The target is inorganic pyrophosphatase from Buchnera aphidicola subsp. Baizongia pistaciae, an enzyme that splits pyrophosphate into phosphate. The site is a surface made mostly of strands and their adjoining loops.

The target sequence is: MTLNTVLSGKNIPEDIYVIIEISAHSNPIKYEVNKDLGLLFVDRFIPVPMFYPCNYGFINKTKSNDGDPLDVLVHTPYPILPGSIIRCKPIGVLNMFDESGEDYKIIAIPHPKVCLEYSSINDICHLSPTLKQQIIHFFKHYKNLENNKWVKIIGWENKKNAEKIILSACEKFHK

The starting design, a 66-residue minibinder, is: RSAEFNGALRAIFQLAYRKKDALSPQQKRQVIDILYEWALEKAGNDGAIRREADRVYREALRKVRQ

Backbone model:
């Protein structure tokens, strides 16, 4: 299968590959990659009048606490076509809880070989405060119109913590 | 909010999720909300947040069950 050959990154955890499922600024259609088919499935239409604040996807060959691959938001100059793979650097993580338990959203930017625009961003504290507020706002509210779904935001954690989470998710996958 | 407070908040939520009490999704949300608001009131005393978490969880549980 095509996804079986997609590595988690060029140099884990600092240099990762993110498979994009949902483009930045798109309507809230929850696309999910089907690993067996290598195609996007429509999981559901999220019934809020909101837009995804960043490109959204995952790191292949990882396992998070819920058994699914580790989720990543990628801040980029332009929306990325779903199904694309982009080389990234993690810069932080948003920690939250939802109805299913603890949830991590890794925050990443393109690797300098892909985009030089973000050379001043090395950790979550360097990301625009407005963008961080938009990300929190989205995840805090995007489930508000769905039955029995909810989110409680914990807060931001830095690049070092994000890298530890990536390493742990890679280890869990290979066990 | 500080990294230490976030850590304490994470710990009390993890404690709540480890409990095996039978709760509806709405009741679970109510328990989490009670713990969250209580932690905010105790911001700056992260030791107390961790020490009293189990007690506050049991109080929240009783409240949401009636």
């Amino acid at each position: 299968m095509t996804l079986n050959t997609v590595l988690s990154g060029k140099n884990i955890p600092e240099d990762i590959y993110v498979i994009i499922e949902i483009s930045a600024h798109s309507n809230p259609i929850k696309y999910e990659v089907n690993k067996d088919l290598g195609l996007l499935f429509v999981d559901r239409f999220i019934p809020v009048p909101m837009f995804y604040p960043c490109n959204y996807g995952f790191i292949n060959k990882t396992k998070s606490n819920d058994g699914d691959p580790l989720d990543v938001l990628v801040h980029t100059p332009y929306p990325i076509l779903p199904g694309s793979i982009i080389r990234c650097k993690p810069i932080g993580v948003l920690n939250m809880f939802d109805e299913s338990g603890e949830d991590y959203k890794i925050i990443a930017i393109p690797h300098p070989k892909v985009c030089l625009e973000y050379s001043s961003i090395n950790d979550i504290c360097h990301l625009s405060p407005t963008l961080k507020q938009q990300i929190i706002h989205f995840f805090k509210h995007y489930k508000n119109l769905e039955n029995n779904k909810w989110v409680k935001i914990i807060g931001w954690e830095n690049k070092k913590n994000a890298e530890k989470i990536i390493l742990s998710a890679c280890e869990k996958f290979h066990k | 909010r500080s990294a230490e407070f976030n850590g304490a908040l994470r710990a009390i939520f993890q404690l709540a999720y480890r409990k095996k009490d039978a709760l509806s999704p709405q009741q679970k949300r109510q328990v989490i909300d009670i713990l969250y608001e209580w932690a905010l009131e105790k911001a700056g005393n992260d030791g107390a947040i961790r020490r009293e978490a189990d007690r506050v969880y049991r109080e929240a549980l009783r409240k949401v069950r009636q």

Every structure and effect described here rests on computational prediction, not measurement.

At this site the target offers the hydrophobic F97, W150 and I154 alongside the charged E102, K152 and E157. The binder's first helix lies across the target's F97 and I154, and its second runs past N148, W150 and K152. The starting design is our initial best design so far.

Suppose it acquires R29->M, on the second helix: which way does binding move? Downward, according to the prediction, so arginine stays. Both side chains rest against the target's W150, and the variant even adds contacts elsewhere. Methionine removes a positive charge, but the contacts do not explain the decline.

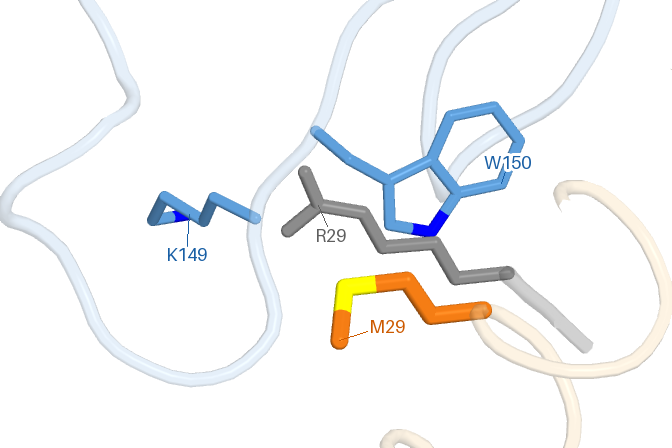
R29->M is shown near the target's K149 and W150, with the old side chain in gray, the new one in orange and target residues in blue. These views use one predicted model apiece and draw its polar contacts as dashes; only those that persist from model to model count as bonds in the text.

Does F13->M, on the first helix, make the binder stick better? Yes, predicted binding improves greatly, and the mutation is carried forward. Phenylalanine touches the target's F97, K152 and I154, whereas methionine keeps only F97 and K152. Elsewhere, the binder's R10 loses its salt bridge to the target's E157, while the binder's Y36 settles against K152 and I153 and hydrogen-bonds to the I153 backbone. A slimmer, more flexible hydrophobic side chain may let the second helix sit closer.

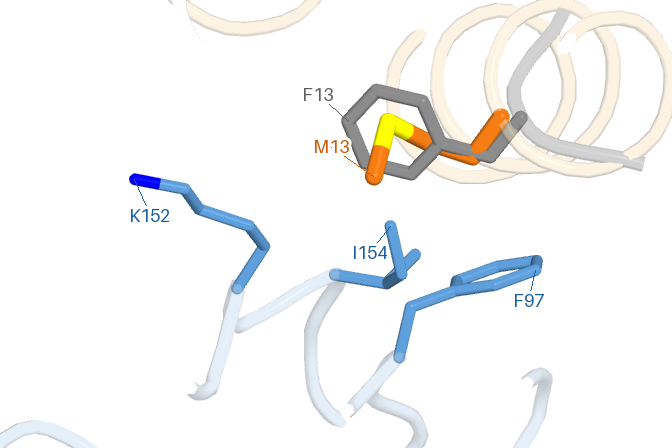
F13->M is shown with the target's F97, K152 and I154.

Does the D33->Y variant, altered on the second helix, retain less affinity than the best design so far? Yes, it is predicted to retain far less. Aspartate forms a salt bridge with the target's K152, while tyrosine merely leans on that lysine and W150. The binder's I32 also loses contact with K152, and its Y36 stops packing against the target's I153. The ring seems to cost a charge pair while disturbing its neighbors.

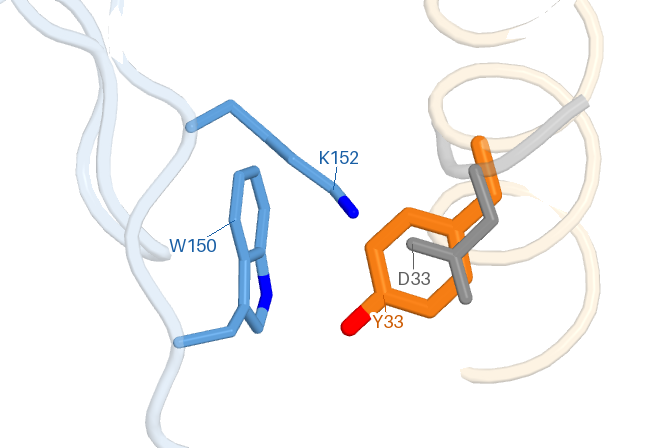
D33->Y is shown with the target's W150 and K152.

If the second helix takes on I32->D instead, where does binding go? Sharply downward, in the prediction. Isoleucine lies against the target's K152, but with aspartate the binder cannot be placed reliably, so its contacts are unknown. An acid near a lysine may look attractive, yet lysine also has a long hydrocarbon stem, and a nonpolar partner probably suits this spot better.

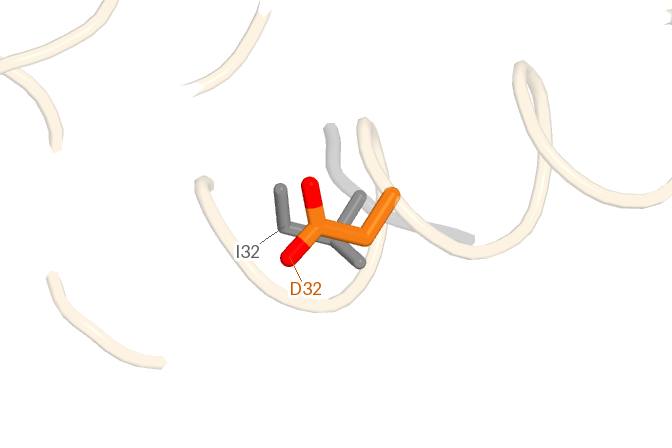
I32->D is shown with the old binder laid onto the new pose and no target residue close enough to draw.

Would D33->Q help the binder hold the target? No, computed binding is much worse. Glutamine is polar but neutral, so it cannot reproduce the salt bridge to the target's K152, and no trustworthy arrangement of the complex emerges. Since tyrosine and glutamine both fare badly, the negative charge is probably what matters here.

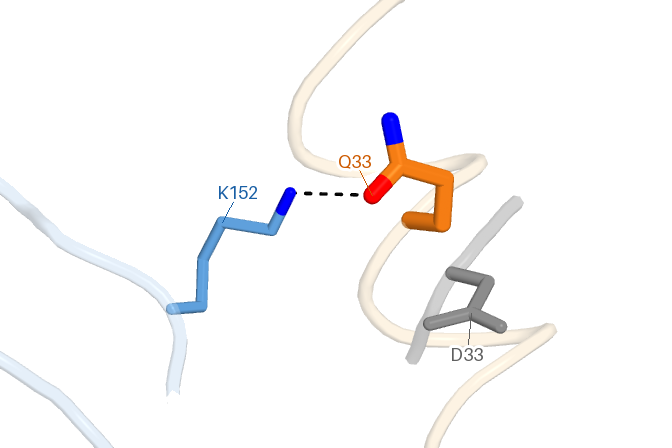
D33->Q is shown with the target's K152.

Does K28->S, on the second helix, leave the binder with less affinity? Yes, modelled affinity falls. Lysine only grazes the target's W150, and serine makes no lasting contact. Other contacts shift in both directions: the binder's R10 regains the target's E157 but loses a hydrogen bond to Y104, and the binder's Y17 lets go of F97 and the D98 backbone. The long lysine may help to position the binder more than its light touch suggests.

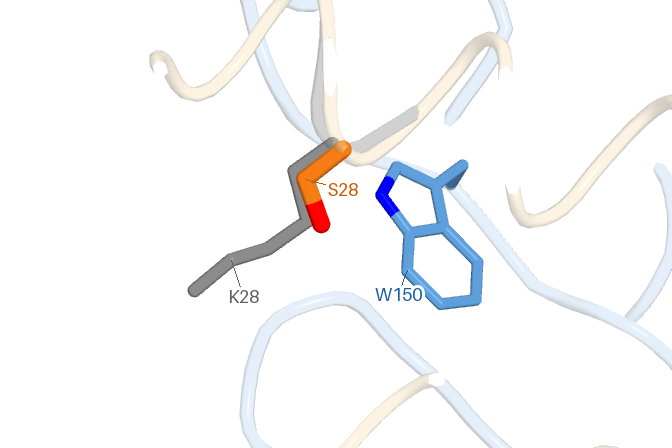
K28->S is shown with the target's W150.

Imagine Y36->E, farther along the second helix: which direction does binding take? The prediction is a steep fall. Glutamate gains a salt bridge with the target's K152, but gives up tyrosine's packing against I153 and its hydrogen bond to that backbone. The binder's M13 also loses touch with K152. An extra charge pair apparently cannot replace a ring that fastens onto the target's strand.

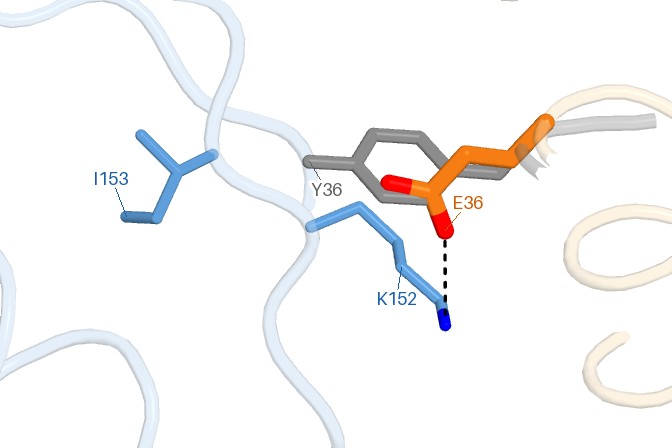
Y36->E is shown with the target's K152 and I153.

Is the binder's grip improved by Y17->V, on the first helix? No, it is predicted to weaken. Tyrosine covers the target's F97 and G101 and hydrogen-bonds to W150 and the D98 backbone. Valine keeps only the F97 contact. Its short reach and lack of a hydroxyl probably account for the loss, despite new polar contacts from the binder's N6 and R10.

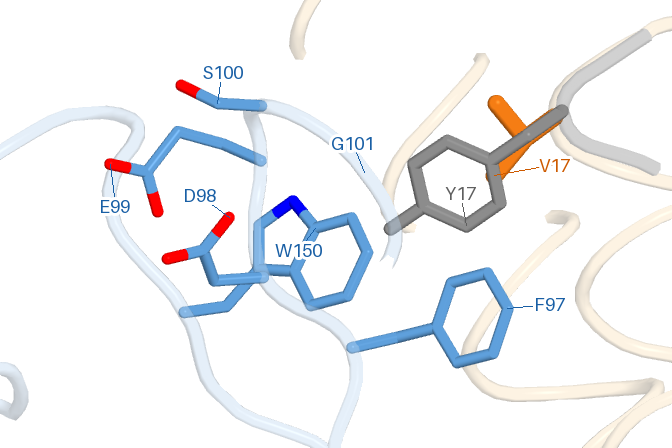
Y17->V is shown with target residues including F97, D98, G101 and W150.

Does the R29->Q variant hold less affinity than the best design so far? No, it is expected to hold about the same, and it is not adopted. Glutamine lies against the target's W150 just as arginine does, which suggests that this contact needs no positive charge.

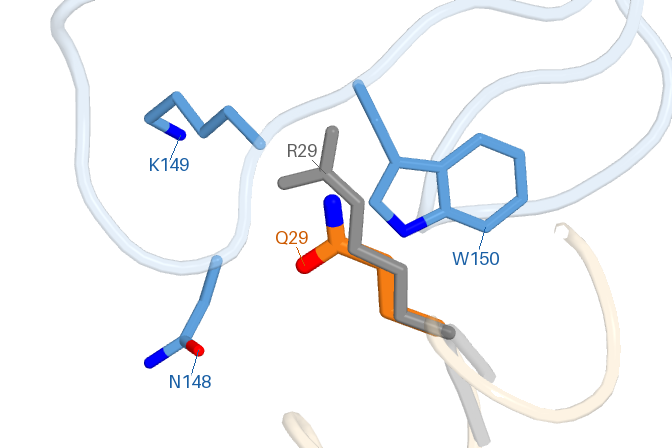
R29->Q is shown with the target's N148, K149 and W150.

Were the binder to acquire M13->W, how would binding move? Downward, the prediction says. Methionine nestles against the target's F97 and K152, whereas tryptophan finds no stable contact and the binder sits differently. Together with the earlier result for phenylalanine, this suggests that the position has little room for a bulky ring.

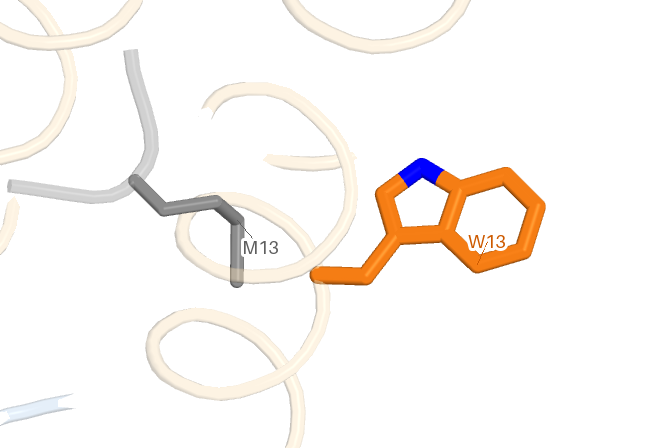
M13->W is shown with the old binder overlaid on the new pose and no target residue near enough to draw.

Does R29->W make the binder stick better? No, predicted binding stays roughly where it is, and arginine remains. The new tryptophan meets the target's W150, as arginine does, with small contact changes elsewhere. Bringing two aromatic side chains together offers no evident advantage here.

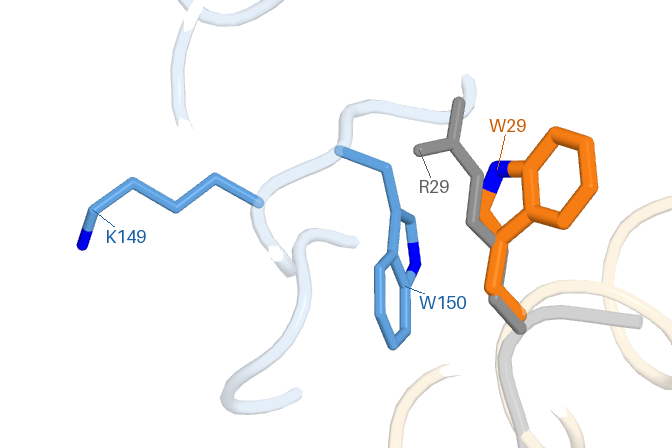
R29->W is shown with the target's K149 and W150.

Does Q14->R, on the first helix, cost the binder affinity? No, the variant is predicted to hold slightly more, and it becomes the best design so far. Both residues touch the target's F97, but arginine turns a hydrogen bond with E102 into a salt bridge. The binder's R10 also trades its hydrogen bond to the target's Y104 for one to N95 and recovers its salt bridge with E157. Added positive charge plausibly suits this acidic part of the site.

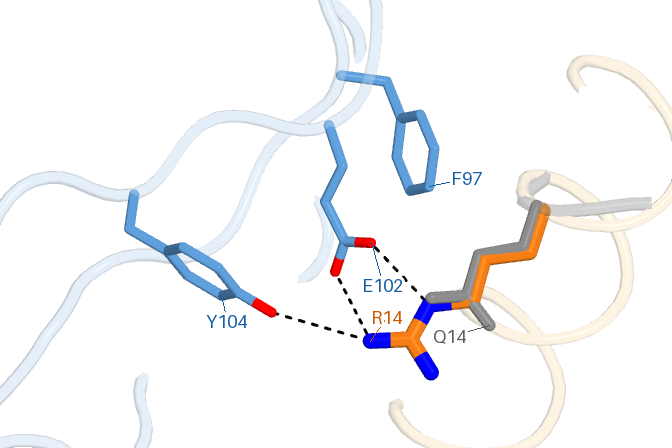
Q14->R is shown with the target's F97, E102 and Y104.

If this design takes on P25->S, early in the second helix, which way does binding go? Probably nowhere, as the prediction stays about flat, and serine is not kept. It touches the target's N148 as proline does, so the proline ring appears unnecessary for that contact.

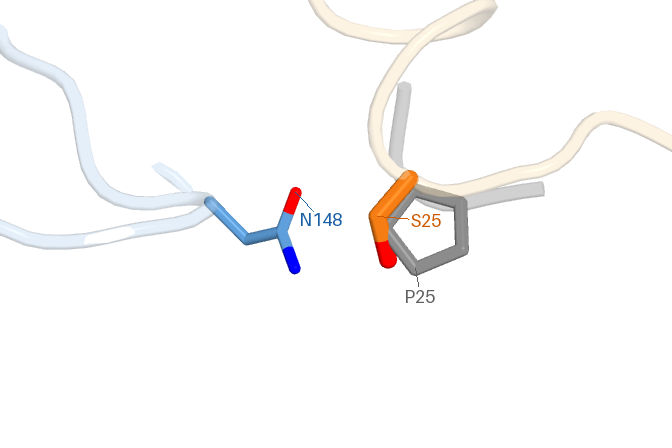
P25->S is shown with the target's N148.

Would P25->K give a better hold on the target? Yes, computed binding improves, and lysine joins M13 and R14 in the best design so far. It rests against the target's N148, like proline and serine, so the contacts do not explain the gain. Its length or charge may help, although no new salt bridge appears.

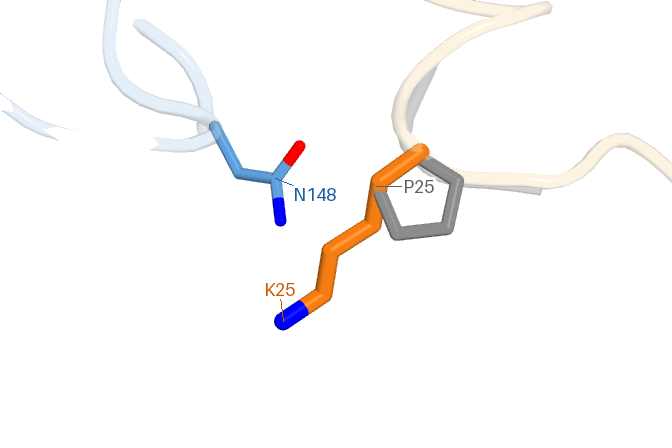
P25->K is shown with the target's N148.

Does the M13->R variant retain less affinity? Yes, it retains less in the prediction. Methionine's contacts with the target's F97 and K152 disappear, arginine finds no consistent partner, and the binder adopts another placement. A positive charge is probably unwelcome in a snug position beside the target's lysine.

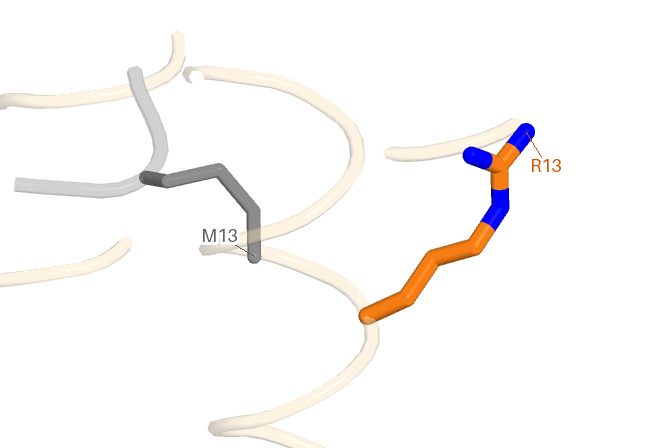
M13->R is shown with the old binder superimposed on the new pose and no target residue within drawing range.

Suppose the best design so far acquires R29->F: where does binding move? Hardly anywhere, by the prediction, so arginine is retained. Phenylalanine lies against the target's W150 just as arginine, glutamine and tryptophan do. The position seems tolerant, though methionine makes the same contact and fares worse.

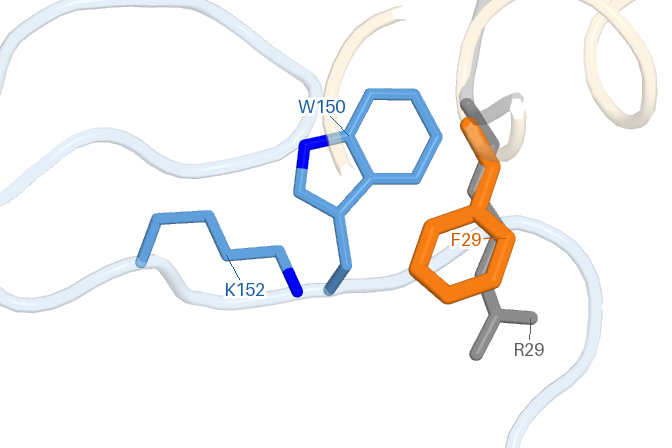
R29->F is shown with the target's W150 and K152.

Does R10->D, on the first helix, make the binder stick better? No, predicted binding becomes far worse. Arginine forms salt bridges with the target's E102 and E157, hydrogen-bonds to N95 and lies against F97. With aspartate, the binder's position on the target is too uncertain to read contacts from. A short acid would probably lose those interactions and be repelled by the glutamates.

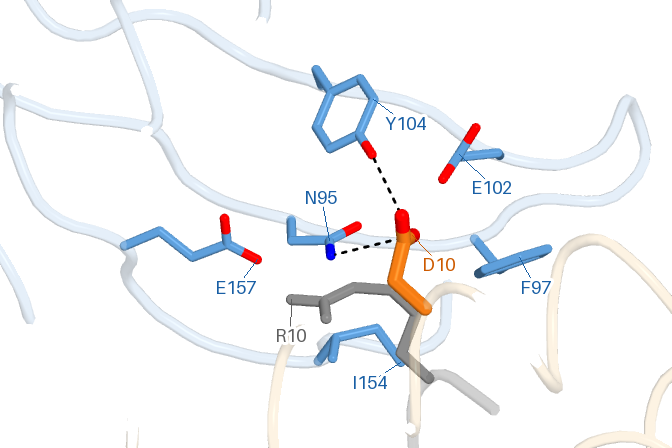
R10->D is shown with target residues including N95, F97, E102 and E157.

The best design overall carries F13->M, Q14->R and P25->K. It is predicted to bind far better than the starting design, and its interface is modelled with confidence.

Its sequence is: RSAEFNGALRAIMRLAYRKKDALSKQQKRQVIDILYEWALEKAGNDGAIRREADRVYREALRKVRQ

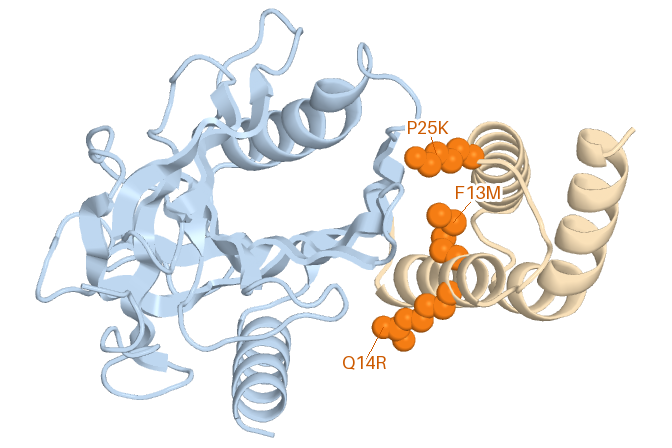
The whole final complex is shown with the target in pale blue, the binder in pale orange and the side chains that differ from the start as orange spheres.

On the binder's first helix, the predictions favor arginines at 10 and 14 facing the target's E102, with R10 also reaching E157. They favor a flexible, nonpolar methionine at 13 against the target's F97 and K152, and a tyrosine at 17 that both packs and hydrogen-bonds. The binder's N6 and L9 touch the target's I154, but no variant tests them.

On the second helix, the predictions favor surrounding the target's K152 with a hydrophobic residue at 32, an acid at 33 and a tyrosine at 36 that also bonds to the I153 backbone. Lysine does best among the residues tried at 25 and 28, while 29 accepts several side chains against the target's W150, methionine being the exception. The choices to avoid are acids at 10, 32 or 36, neutral replacements at 33, an aromatic ring or arginine at 13, and short side chains at 17 or 28.